# Designing a minibinder against a Bacillota site-specific integrase

The target is a site-specific integrase from Bacillota, possibly just one domain of it.

Target sequence: MRTRIYRVQLFIDYLDDYGITSLSSLTAQHLSEYTRTIAGYHKKSISAILTTLRSFLRFLYLNGYHEKDNR

Starting binder: SELEAFAAAVLAAMASGSPEAEEQVREILKRSGLANMSSEKRLRFASRVESIFSRYIRYLEENDGDDDDEFDKKIKEVAEELEELERELRQ

Folding the sequences together gives this model.
């Protein structure tokens, strides 16, 4: 739990440095740039970071999926 | 920051799965404007990112012994796929 918090925090710090104030402004380009930033990390660290980001972003964006199930 | 508070709320909701935590996230999503994005665009972004990250995570798990140059190539490929997704979403 604590390490997942740190990984999301690092991504959020990156977005803050980029000038993003709201996740509604997040683009695939920001994800691409962040991916390049972590390229020099240990591969286990990269795997853990991407796993955490995948879960975070999936949870964040699932609202659109629920619209199809609104019957 | 406001972004930090939002991330903390999302992480708490992911950990608990409670209806209260989900409601908190829904309210934050309304405030952030993500709920106003078209459902199709949100789903395309989310599903493509998940696919891209999942493929690379699987690669790392299956190729623990590959050299650093090969890993560097793969992560650059991920970055390039995300740039292509961005171009698609702009249209």
């Amino acid at each position: 739990m604590r390490t997942r918090i740190y990984r999301v925090q690092l991504f959020i710090d990156y977005l803050d440095d980029y000038g993003i104030t709201s996740l509604s402004s997040l683009t695939a380009q920001h994800l691409s740039e962040y991916t390049r930033t972590i390229a020099g990390y240990h591969k286990k660290s990269i795997s853990a970071i991407l796993t955490t980001l995948r879960s975070f972003l999936r949870f964040l964006y699932l609202n659109g999926y629920h619209e199809k199930d609104n019957r | 920051s406001e972004l930090e508070a939002f991330a903390a709320a999302v992480l708490a909701a992911m950990a608990s799965g409670s209806p209260e935590a989900e409601e908190q996230v829904r309210e934050i999503l309304k405030r952030s404007g993500l709920a106003n994005m078209s459902s199709e665009k949100r789903l395309r972004f989310a599903s493509r990112v998940e696919s891209i990250f999942s493929r690379y995570i699987r690669y790392l798990e299956e190729n623990d012994g590959d050299d650093d140059d090969e890993f560097d190539k793969k992560i650059k490929e991920v970055a390039e796929e995300l740039e292509e997704l961005e171009r698609e979403l702009r249209q």

Every structure and effect below is a computed prediction, and none has been confirmed by experiment.

## 1. R26A and I75A

Let's talk about R26A and I75A in the binder. Arg26, in helix 2, has no lasting target contact, while Ile75, in helix 4, rests against the target's Ala39. The pair is predicted to help binding, so this candidate becomes the parent, the design that later replacements build on.

Ala26 stays clear of the target and Ala75 only grazes it, but the binder's Phe53 gains target Leu31 and Leu53, and its Tyr56 gains target Ile46. Less bulk at position 75 may let helix 3 settle closer.

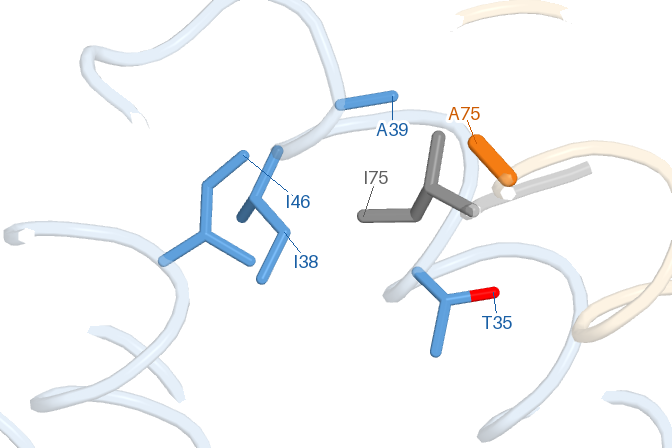
I75A near target Thr35, Ile38, Ala39 and Ile46, with the old side chain gray, the new one orange and target residues blue. Each close-up shows one of several predicted models, with close polar atoms joined by dashes; some don't hold up in repeat predictions, and the text doesn't count them.

## 2. E4Y and A46G

Glu4, in helix 1, hydrogen-bonds to target Gln9 but sits near the like-charged Asp13 and Asp16. Ala46, in helix 3, touches target Tyr61 and Leu62. Engineered into the parent, E4Y and A46G tighten predicted binding, and both carry forward.

Tyr4 lies along target Ile12, Asp13 and Asp16 and hydrogen-bonds to Asp13, while Gly46 makes little contact. Swapping charge repulsion for a neutral ring and a hydrogen bond is the likelier explanation, though neither replacement is tested alone.

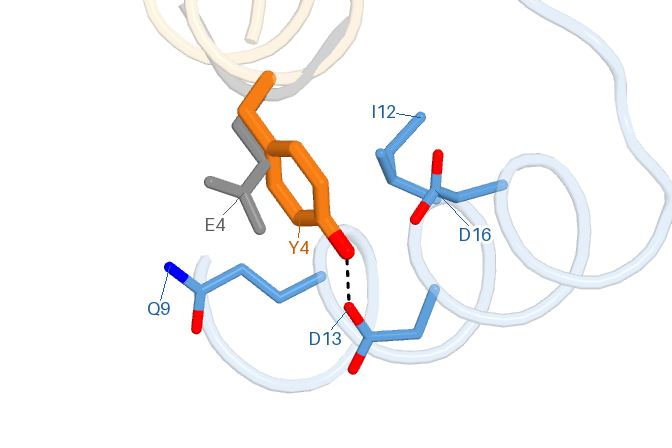
E4Y beside target Gln9, Ile12, Asp13 and Asp16.

## 3. M14S and L82V

Met14, in helix 1, covers target Ser55, Phe56 and Phe59, and Leu82, in helix 4, meets target Leu31 and Ser32. Modeled engagement by the M14S/L82V variant wanes sharply, and the parent stays.

There is no reliable bound structure to inspect. Both replacements shorten a hydrophobic interface side chain, so either could be responsible.

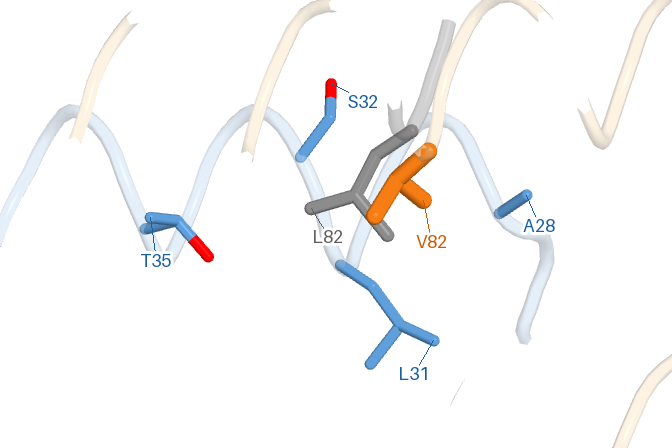
L82V with target Ala28, Leu31, Ser32 and Thr35.

## 4. R42H and E86Q

Arg42, in helix 3, leans on target Tyr61. Glu86, in helix 4, touches target Thr27, Ala28 and Gln29 and hydrogen-bonds to the Ala28 backbone. What is modeled here is R42H with E86Q, and it appears to impair binding, so neither is kept.

His42 reaches target Tyr61 and Tyr65. Gln86 keeps the hydrogen bond but loses Thr27 and Gln29. An acid may suit this spot better, since the start of a target helix offers free backbone NH groups.

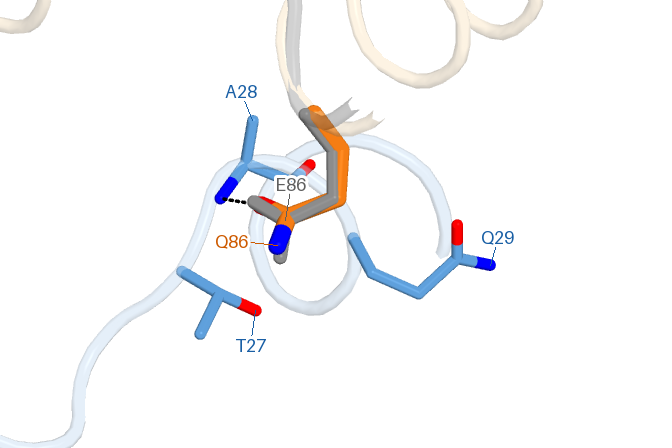
E86Q next to target Thr27, Ala28 and Gln29.

## 5. K76G and E80Q

Lys76 and Glu80, both in helix 4, only brush target Arg36. K76G with E80Q is expected to leave binding about as is, and the parent is unchanged.

The new residues are just as peripheral, which suggests that neither original side chain contributes much.

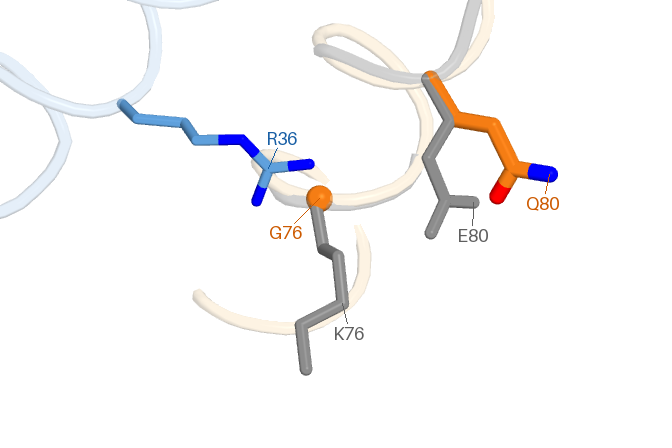
K76G and E80Q near target Arg36.

## 6. K76E and E83Q

Let's talk about K76E and E83Q. Lys76 skims target Arg36, whereas Glu83, further along helix 4, forms a salt bridge with it and hydrogen-bonds to target Ser32. Predicted binding hardly changes, so the parent stands.

Gln83 now hydrogen-bonds to Arg36, and Glu76 takes over the salt bridge. One replacement may be compensating for the other.

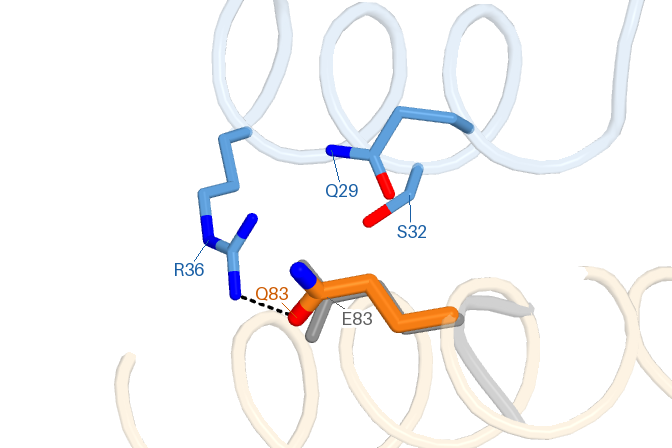
E83Q with target Gln29, Ser32 and Arg36.

## 7. A7P and G65D

Ala7, in helix 1, touches target Ile12, and Gly65 sits in a loop without steady target contact. Built into the parent, A7P and G65D tighten binding in the model, giving a new parent.

Pro7 spans target Val8, Gln9 and Ile12, and the binder's Leu3 gains target Ile20 and Thr21, although some other helix 1 contacts drop away. Proline often disrupts helices, but here its compact ring seems to fit. Asp65 stays off the target, so any contribution from it is probably indirect.

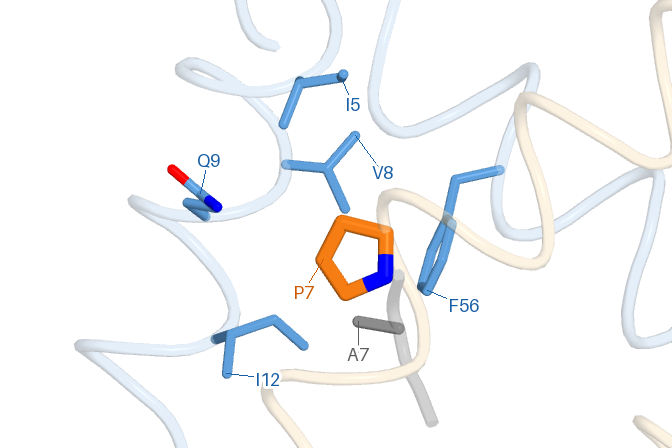
A7P among target Ile5, Val8, Gln9, Ile12 and Phe56.

## 8. R42M and L82V

Arg42 lies against target Tyr61, and Leu82 against target Leu31 and Ser32. Predicted engagement by the R42M/L82V variant falls steeply, and the candidate is dropped.

The model cannot place this binder with confidence. The replacement it shares with candidate 3, L82V, becomes the main suspect.

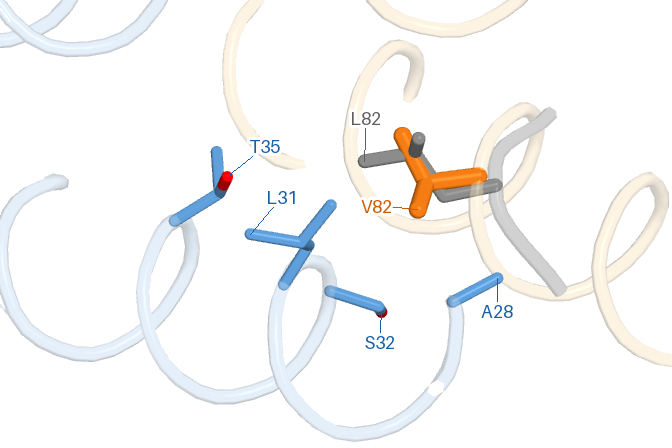
L82V facing target Ala28, Leu31, Ser32 and Thr35.

## 9. K76A and L82V

Lys76 is at the fringe of target Arg36, while Leu82 sits on target Leu31 and Ser32. The modeled change is K76A with L82V, and it appears to impair binding severely. The parent remains.

Again no dependable complex emerges. Position 76 accepts glycine and glutamate in earlier candidates, which points to Val82. Valine is shorter than leucine and less suited to helices, so it may fail to reach target Leu31 or may unsettle helix 4.

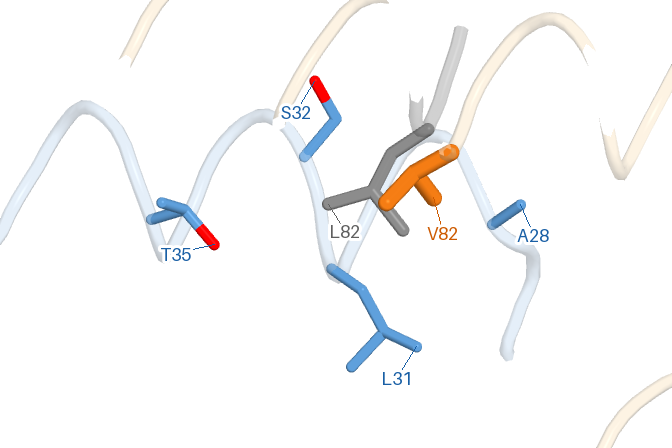
L82V alongside target Ala28, Leu31, Ser32 and Thr35.

## 10. L43F and E86D

Leu43, in helix 3, touches target Leu62, and Glu86 contacts target Ala28 and Gln29. L43F with E86D is expected to leave binding roughly level, so neither carries forward.

Phe43 adds target Tyr65, and Asp86 hydrogen-bonds to the backbone of both Ala28 and Gln29, while the binder's Asp68 loses a salt bridge to target Lys43. These shifts may cancel. The result also fits a preference for an acid at position 86.

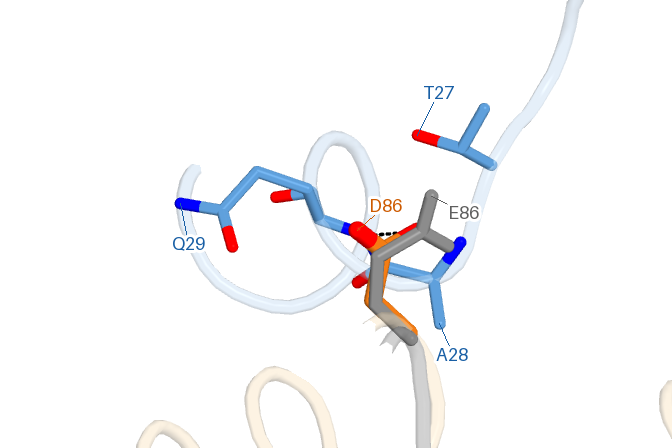
E86D beside target Thr27, Ala28 and Gln29.

## 11. P7F and E61Y

Let's talk about P7F and E61Y. Pro7 nestles against target Val8, Gln9 and Ile12, and Glu61, in helix 3, lightly touches target Ser47. The pair hurts predicted binding and is discarded.

Phe7 keeps Val8 and Ile12, but the binder's Leu3, Tyr4 and Leu11 lose packing against target Ile20, Asp13 and Arg4, respectively. The large ring may nudge helix 1 out of place. Tyr61 finds no stable partner on the target and could share the blame.

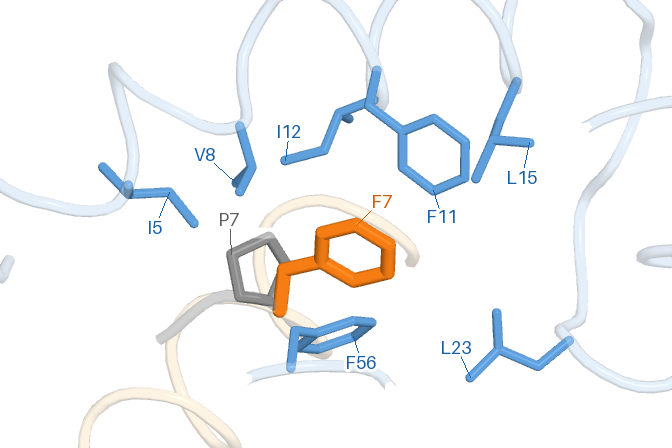
P7F with target Ile5, Val8, Phe11, Ile12, Leu15, Leu23 and Phe56.

## 12. L60Q and E80Y

Leu60, in helix 3, fits against target Lys43, Ile46 and Ser47, while Glu80 is marginal to target Arg36. Introduced into the parent, L60Q and E80Y loosen computed binding, so the parent is retained.

Gln60 keeps only Ser47, and Tyr80 remains peripheral. A polar amide is probably a poor match for target Ile46 and the hydrocarbon stem of Lys43.

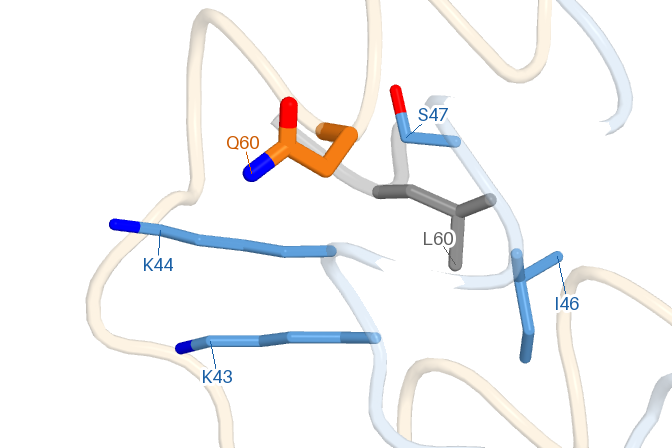
L60Q near target Lys43, Lys44, Ile46 and Ser47.

## 13. F71L and L82V

In helix 4, Phe71 rests on target Lys43 and Leu82 on target Leu31 and Ser32. Modeled engagement by the F71L/L82V variant drops drastically, and it is set aside.

The binder's placement is once more uncertain. Val82 accompanies this result with four different partners, a strong hint that it is the cause, so little can be concluded about those partners.

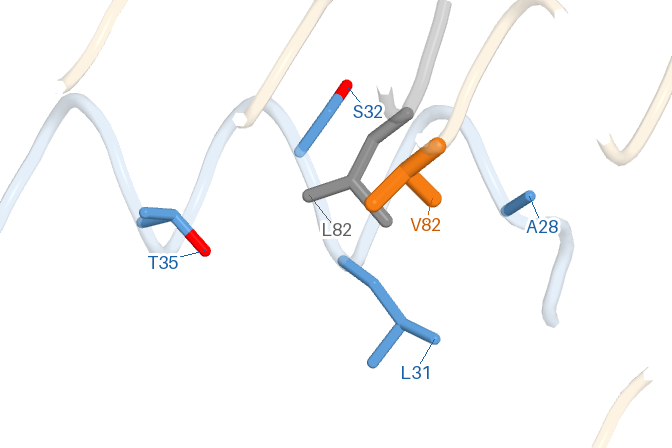
L82V set against target Ala28, Leu31, Ser32 and Thr35.

## 14. L11F and F45M

Leu11, in helix 1, contacts target Arg4 and Ile5. Phe45, in helix 3, contacts target Thr27, Ala28, Leu31 and Tyr61. What is modeled in this case is L11F with F45M, and it appears to enhance binding. Both join the parent.

Phe11 bridges target Arg4, Val8 and Thr52, while Met45 gives up Leu31 and keeps the rest. The ring may fill the space between target helices better, or flexible methionine may ease the fit. The pair cannot be separated here.

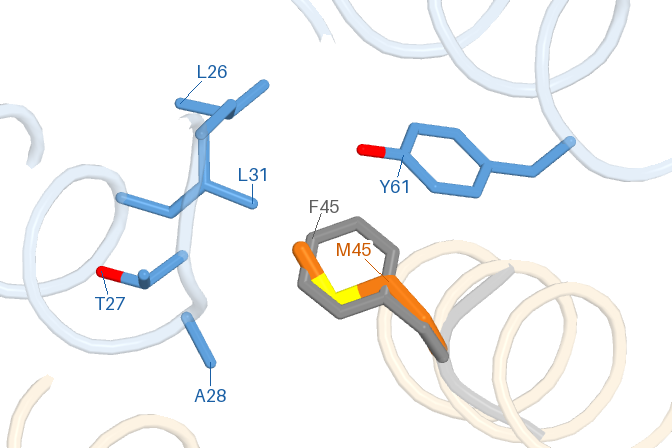
F45M among target Leu26, Thr27, Ala28, Leu31 and Tyr61.

## 15. L3H and S32A

Leu3, in helix 1, is tucked among target Ile12, Leu15, Ile20, Thr21, Ser22 and Leu23. Ser32, in helix 2, touches target Leu23 and makes backbone hydrogen bonds with Ser22 and Ser24. L3H with S32A is expected to weaken binding greatly, and the parent stays.

Ala32 preserves those contacts. His3, however, leaves the pocket to hydrogen-bond with target Gln9 and Asp13, and the binder's Tyr4 loses target Ile12 and Asp16. The polar ring likely costs helix 1 its hydrophobic anchor.

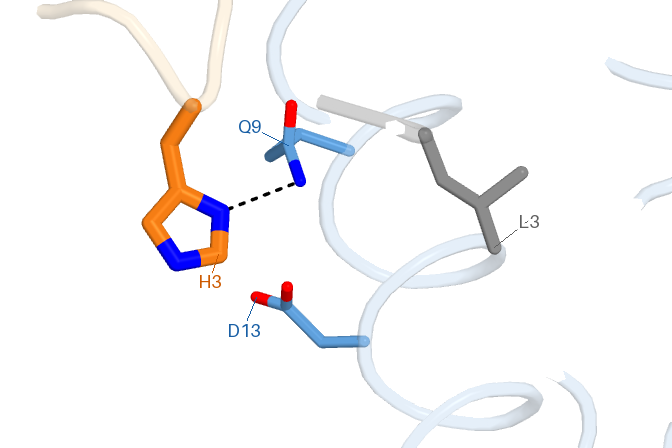
L3H near target Gln9 and Asp13, with the old binder overlaid on the new pose.

## 16. G46L and E50N

Let's talk about G46L and E50N, both in helix 3. Gly46 grazes target Tyr61 and Leu62, while Glu50 lies along target Arg54 and forms a salt bridge with Arg58. The pair is predicted to hurt binding badly and is not kept.

Leu46 presses on Tyr61, and Asn50 keeps Arg54 but loses the salt bridge. The distant Leu3 also slips from target Leu15, Ile20 and Ser22. Crowding, the missing charge or both may shift the whole binder.

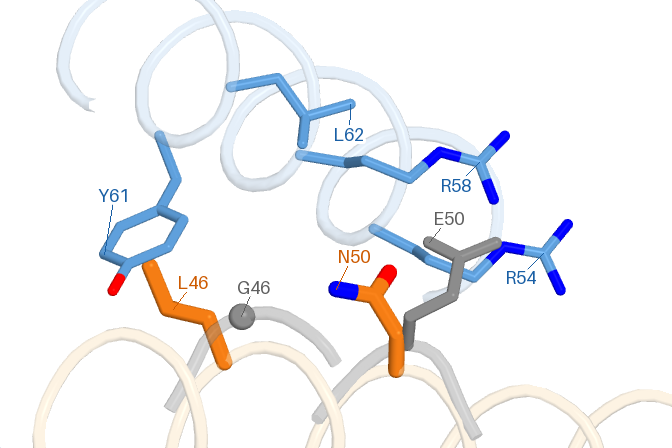
G46L and E50N with target Arg54, Arg58, Tyr61 and Leu62.

## What this target wants

Candidate 14 is the best overall, with a confidently modeled interface and far better predicted binding than the start. It carries E4Y, A7P, L11F, R26A, F45M, A46G, G65D and I75A.

Final binder: SELYAFPAAVFAAMASGSPEAEEQVAEILKRSGLANMSSEKRLRMGSRVESIFSRYIRYLEENDDDDDDEFDKKAKEVAEELEELERELRQ

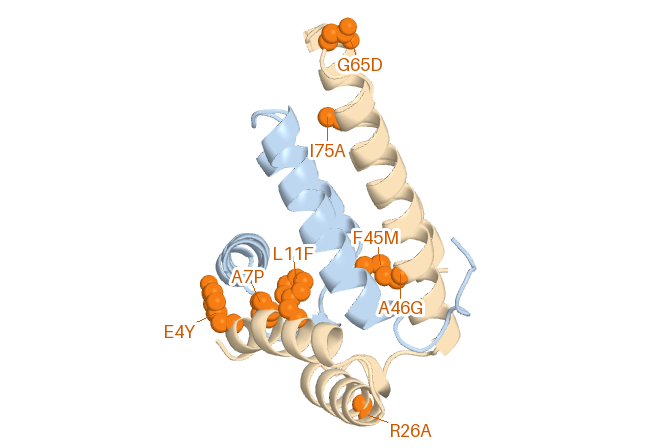
The final complex, with the target pale blue, the binder pale orange and side chains that differ from the start as orange spheres.

Since all replacements come in pairs, single-position preferences are inferences. In helix 1, the predictions favor Leu3 in the target's hydrophobic pocket, neutral Tyr4 beside target Asp13 and Asp16, compact Pro7 and aromatic Phe11. In helix 3, they favor Met45, a small residue at 46, acidic Glu50 facing target Arg58 and hydrophobic Leu60. The binder's Phe53, Tyr56 and Ile57, never varied, cover the patch around target Leu50. In helix 4, they favor a small residue at 75, Leu82 against target Leu31, an acid within reach of target Arg36 and another at 86. Positions 76 and 80 appear more forgiving.

The predictions argue against polar residues at 3 and 60, a large ring at 7, bulk at 46 combined with loss of the acid at 50 and, most consistently, valine at 82.